User: The target is adenosylcobinamide kinase from Eubacteriales, possibly a single domain of it.

Target sequence: MILVTGGAFQGKKEYVIRQFGISTQEMTDGAECSWDELRQCRCLVHFHLFIKRMMEGGEDPSDLCEILMEENPDLIIVTNEVGYGIVPIERFEREYREKCGRICCEIAKEAEEVHRVICGIGQVIKRA

Starting minibinder: GRAAQIADLEEIKSFHREMIAMFQSDIRVVRENMTGENAGRVQGFIRSAEAQIAHDRRQIVIIERQIAAL

In silico complex, binder last:
Amino acid sequence: MILVTGGAFQGKKEYVIRQFGISTQEMTDGAECSWDELRQCRCLVHFHLFIKRMMEGGEDPSDLCEILMEENPDLIIVTNEVGYGIVPIERFEREYREKCGRICCEIAKEAEEVHRVICGIGQVIKRA
Amino acid sequence: GRAAQIADLEEIKSFHREMIAMFQSDIRVVRENMTGENAGRVQGFIRSAEAQIAHDRRQIVIIERQIAAL
């Protein structure tokens, strides 16, 4: 499992293409994907939006790391750092930021590699 | 109540402080990794991050005034 994080518009997709040889056709969009697509895809972009969809639908995303480690352990996960540059005022947005942070920390513990992208610059936080 | 309002404002202020620290750290990272090829993107990022830091500092001042008025 590989985690790629960073603020919105920091060039994470371009970094994944360059760094891992992933094509745009191999990218599954967490904003719209099904659970079956999530279990089968090579690269998931907008993981934070998949979390948001679960929460808005009344589902608890807390077990996502465990599910993905069991069902798609080789997944490349691309996610925004929710709250980067935006201070949440509303309770739901605070809860959403906190959930994303917690889930991403769990994924980072299990991932073989963690990359953070800032302004198109990739930093390797964790290597296998 | 009053105590709950102050606690909520302190939490929001804490988020602004965390944001300032994060952008300051990110500015250091991109400066250290600036090249001729990425200089325009790096300079644009720094300008935007500095504007965001200034915004967060203004919000902290506003929040401190709100707490003092309670």

All structures and binding effects discussed here are computed, not measured. What does Asp8Ala, in the binder's first helix, do?

Reply: Asp8Ala brings a large predicted loss in binding. Asp8 forms a salt bridge with the target's Arg94, and with alanine the binder has no reliable placement on the target. Removing the carboxylate probably removes an important anchor, so the starting design remains the current lead.

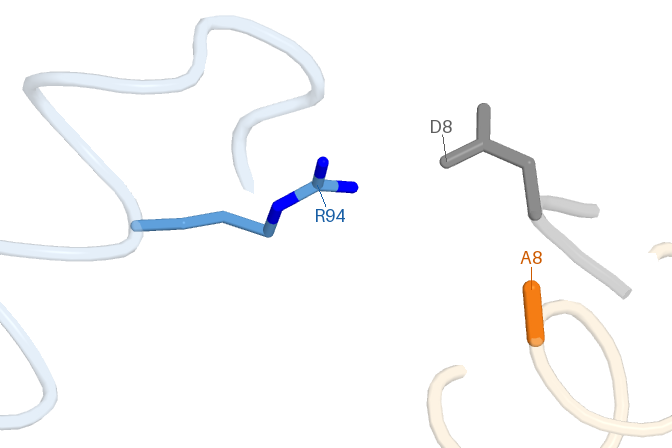
Asp8Ala beside target Arg94, with the old side chain in gray, the new one in orange and the target in blue. Throughout, dashed lines are the polar contacts of just the one model drawn; the text goes by what most predictions agree on, which may be fewer bonds.

User: What about Asp26Lys, further along that helix?

Reply: This variant is predicted to bind far more weakly and is dropped. Asp26 hydrogen-bonds to the target's Tyr84, forms a salt bridge with Arg116 and rests against Ile118. With lysine, the modelled complex becomes uncertain, plausibly because a positive charge now faces the arginine.

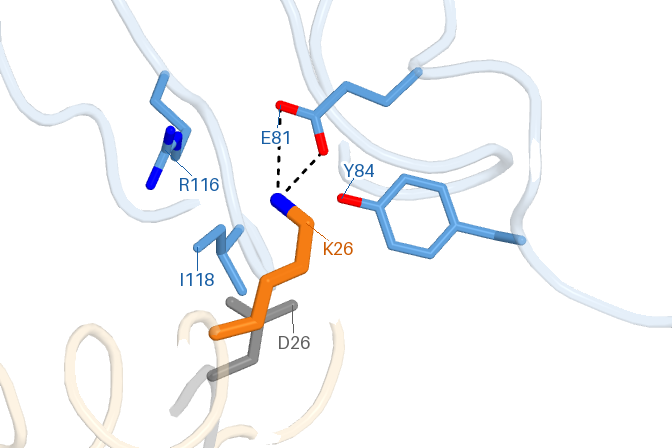
Asp26Lys with target Glu81, Tyr84, Arg116 and Ile118.

User: How does Val29Ile, also in the first helix, fare?

Reply: Predicted binding is improved, and this variant becomes the current lead. Both valine and isoleucine lie against the target's Ile118 and Gln123. The partners are the same, so the extra carbon may simply fill the space between them better.

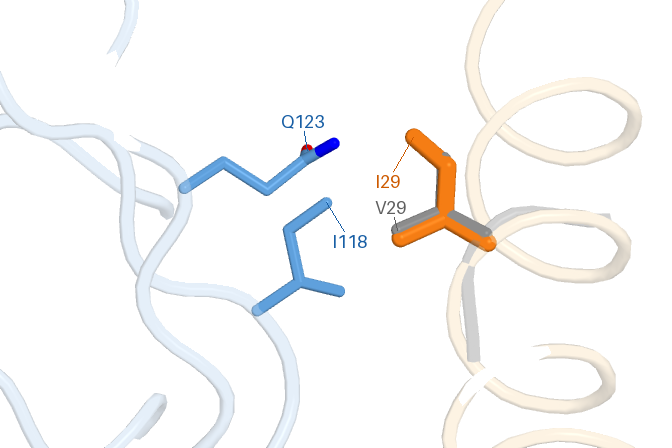
Val29Ile with target Ile118 and Gln123.

User: And Gln52His, in the second helix?

Reply: Predicted binding is essentially unchanged, so Gln52 stays. Glutamine only grazes the target's Gly85, whereas histidine settles against it, but the closer contact brings no evident benefit.

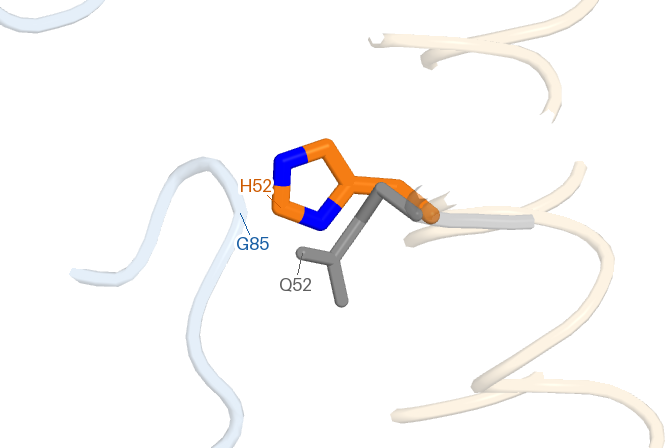
Gln52His beside target Gly85.

User: What happens with Phe45Leu, in the same helix?

Reply: The change is computed to be strongly unfavorable, and Phe45 is retained. Its ring covers the target's Ile118 and Cys119, while the leucine variant finds no dependable binding position. Leucine is hydrophobic too, which suggests that this patch needs the ring's reach or broad face.

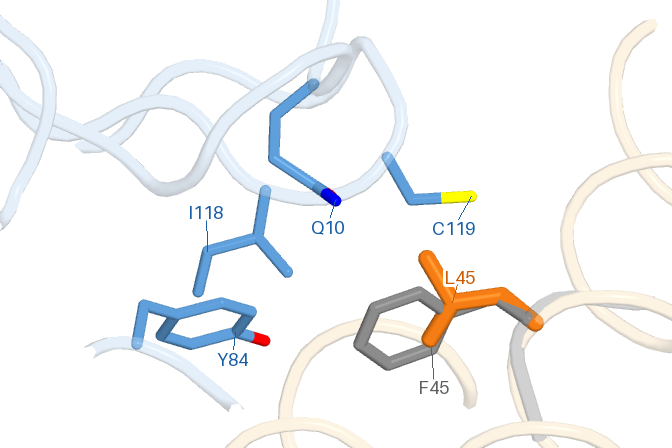
Phe45Leu, laid onto the earlier design's pose, with target Gln10, Tyr84, Ile118 and Cys119.

User: What does Phe15Leu do in the first helix?

Reply: It gives a predicted gain and joins Val29Ile in the current lead. Phe15 contacts the target's Val87, Pro88, Arg94 and Arg97. Leucine keeps only Val87 and Arg94, but the binder's Ile12 now also meets Arg94. The smaller side chain may let this stretch of helix sit more comfortably, outweighing the lost contacts.

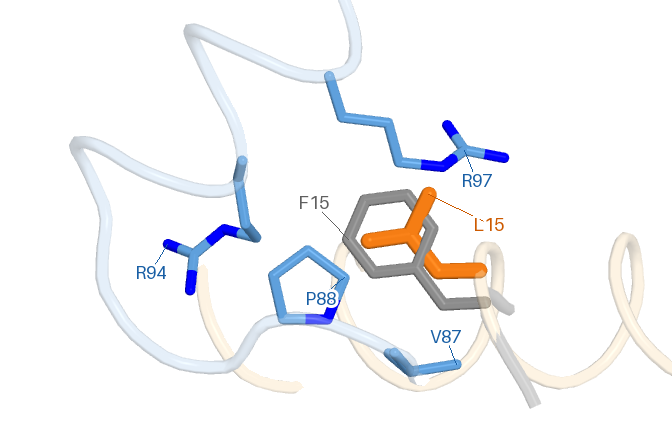
Phe15Leu with target Val87, Pro88, Arg94 and Arg97.

User: How about Val30Leu, late in the first helix?

Reply: Val30Leu is predicted to impair binding and is set aside. Valine touches both Ile118 and Ile121 of the target, while leucine keeps only Ile118. The binder's Phe45 gains a contact with target Tyr84, but that apparently cannot offset a poorer fit at position 30.

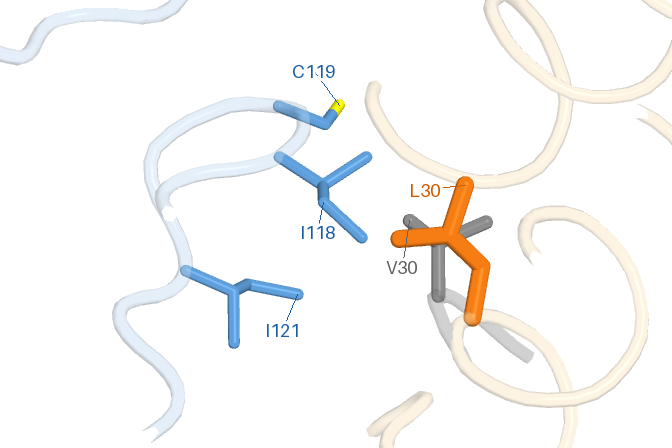
Val30Leu with target Ile118, Cys119 and Ile121.

User: And Val30Ile?

Reply: Predicted binding is reduced here too, so Val30 stays. Isoleucine preserves the contacts with target Ile118 and Ile121, so contacts alone do not explain the loss. Both replacements are larger than valine, which suggests limited room at this site.

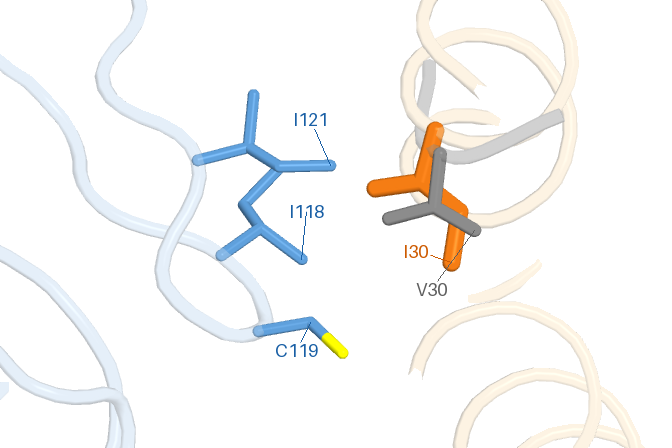
Val30Ile with target Ile118, Cys119 and Ile121.

User: What comes of Asn38Phe, early in the second helix?

Reply: The result is a large predicted loss, and the change is discarded. Asparagine only brushes the target's Ile121. Phenylalanine presses against it, while the binder's Val30 loses its own contact with that residue. The bulky ring may displace packing that is more useful than what it adds.

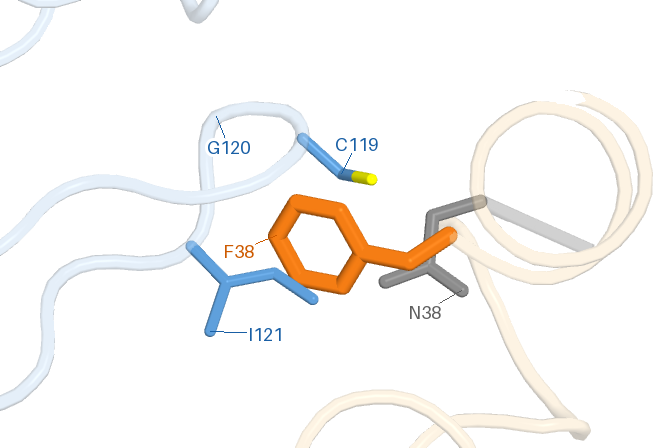
Asn38Phe with target Cys119, Gly120 and Ile121.

User: What about Met22Ile, in the middle of the first helix?

Reply: This variant is predicted to bind more tightly and becomes the current lead, carrying Phe15Leu and Val29Ile with it. Isoleucine leans on the target's Tyr84 just as methionine does, and the binder's Met19 loses contact with target Gly85. The contacts offer no clear reason for the gain, though a less flexible side chain may cost less to hold against the tyrosine.

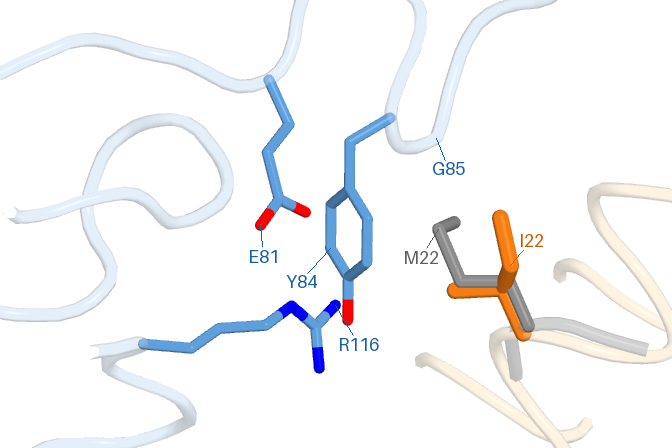
Met22Ile with target Glu81, Tyr84, Gly85 and Arg116.

User: How does Asp56Val, in the second helix, compare?

Reply: Predicted binding is sharply reduced, so Asp56 is kept. Aspartate skims the target's Val87, and valine skims Ile86 instead. Elsewhere, binder Met19 regains target Gly85, and binder His55 meets target Ile86. However, binder Glu11 loses its salt bridge and packing with target Arg94, and binder Ile12 loses target Ile89. The binder seems to shift at the expense of its hold around Arg94.

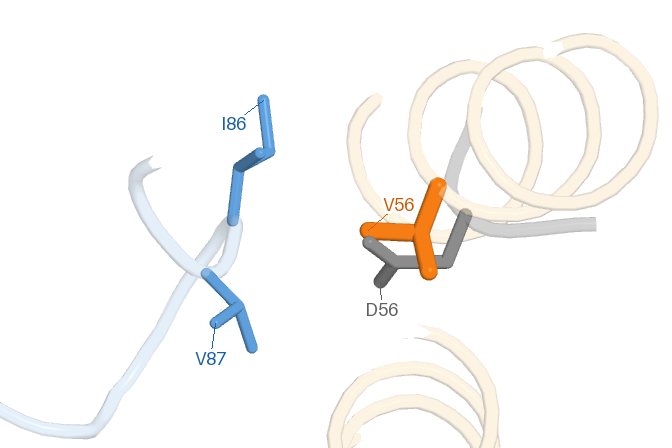
Asp56Val with target Ile86 and Val87.

User: What does Gln66Lys do, near the end of the second helix?

Reply: It is computed to be about neutral and is not adopted. Neither side chain makes a lasting contact with the target, so the added charge appears to have no partner there.

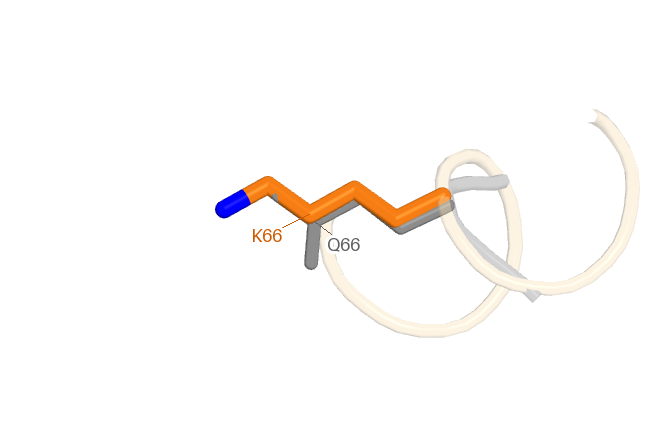
Gln66Lys, with no target residue close enough to draw.

User: And Ile62Glu, a turn earlier?

Reply: Predicted binding stays about the same, and the current lead stands. Swapping a hydrophobic side chain for an acid is a big chemical change, but neither residue engages the target consistently.

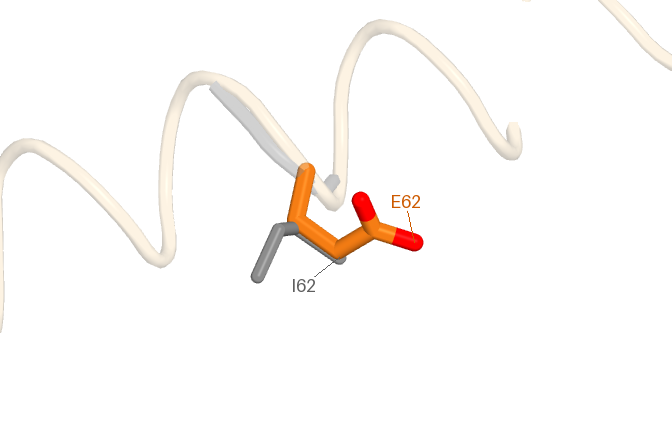
Ile62Glu, with no target residue near enough to show.

User: What about Gly36Glu, at the start of the second helix?

Reply: There is no clear predicted gain or loss, so Gly36 remains. Glycine has no stable contact with the target, and the glutamate side chain adds none.

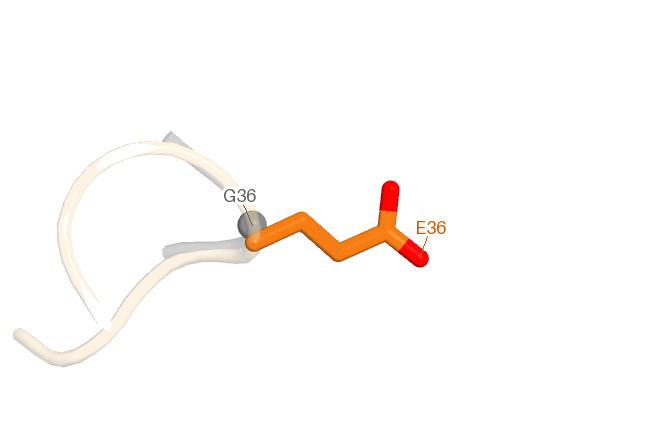
Gly36Glu, with no target residue in drawing range.

User: How does His16Tyr, in the first helix, fare?

Reply: The variant is predicted to bind about as well as the current lead, which keeps His16. Histidine lies against the target's Val87, and tyrosine reaches both Val87 and Ile89. As at binder position 52, more contact does not by itself improve the prediction.

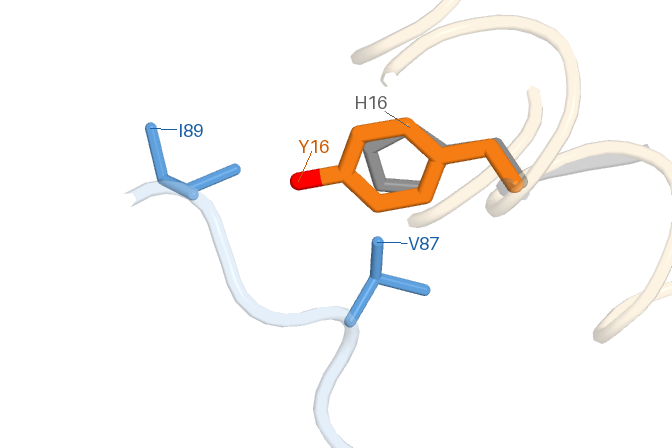
His16Tyr with target Val87 and Ile89.

User: What happens with Thr35Asn, in the loop between the helices?

Reply: It leaves predicted binding effectively unchanged and is not carried forward. Both residues are small and polar, and neither holds a contact with the target.

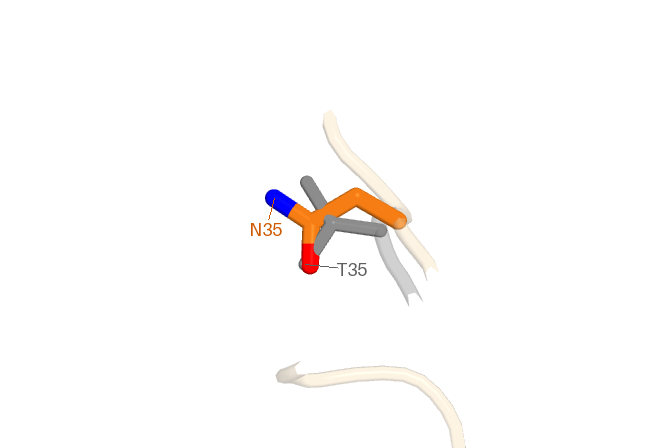
Thr35Asn, with no target residue close enough to appear.

User: And Glu18Pro, within the first helix?

Reply: Glu18Pro is predicted to impair binding severely and is rejected. Glutamate forms a salt bridge with the target's Arg97, whereas proline has no persistent target contact. Proline also lacks the backbone NH that a helix uses for hydrogen bonding, so the lost bridge and a distorted helix may both contribute. This variant cannot separate the two.

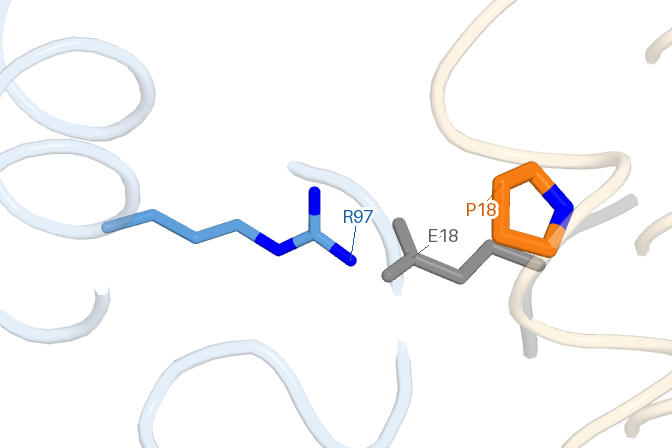
Glu18Pro beside target Arg97.

User: What does Glu11Lys do, earlier in that helix?

Reply: It is computed to be unfavorable, so Glu11 stays. Glutamate lies along the target's Arg94 and forms a salt bridge with it. Lysine gives up both interactions and only grazes target Glu98, probably a poor exchange for a complementary charge pair.

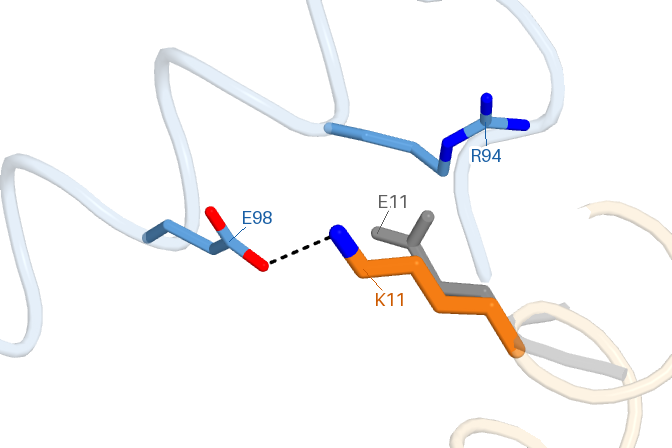
Glu11Lys with target Arg94 and Glu98.

User: Which design is best overall?

Reply: The best combines Phe15Leu, Met22Ile and Val29Ile. It is predicted to bind far more tightly than the starting design, with a confidently modelled interface.

Final sequence: GRAAQIADLEEIKSLHREMIAIFQSDIRIVRENMTGENAGRVQGFIRSAEAQIAHDRRQIVIIERQIAAL

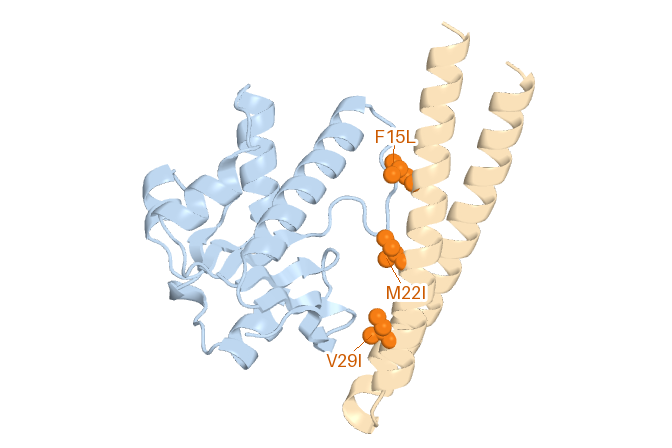
The whole final complex, with the target in pale blue, the binder in pale orange and the side chains changed from the start as orange spheres.

User: What does this target want from a binder?

Reply: The predictions favor acidic side chains on the first helix facing the target's arginines. In the final model, binder Asp8 pairs with Arg91 and Arg94, Glu11 with Arg94, Glu18 with Arg97, and Asp26 with Arg116 while also hydrogen-bonding to target Tyr84.

Around these pairs, they favor hydrophobic side chains of the proper size. The binder's Leu15 suits target Val87 and Arg94, Ile22 suits Tyr84, and Ile29 suits Ile118 and Gln123. Near the target's Ile118, Cys119 and Ile121, binder position 30 does best as valine among the residues tried, and position 45 prefers phenylalanine to leucine. The binder's Ile12, Met19, Phe23 and Asn33 also line the interface, but no variant tests them.

The predictions argue against removing or reversing those acidic charges, putting proline at binder position 18, adding bulk at 30 or 38, and replacing Asp56 with valine. Extra contact at 16 or 52 makes little computed difference, as do the changes tried away from the interface at 35, 36, 62 and 66.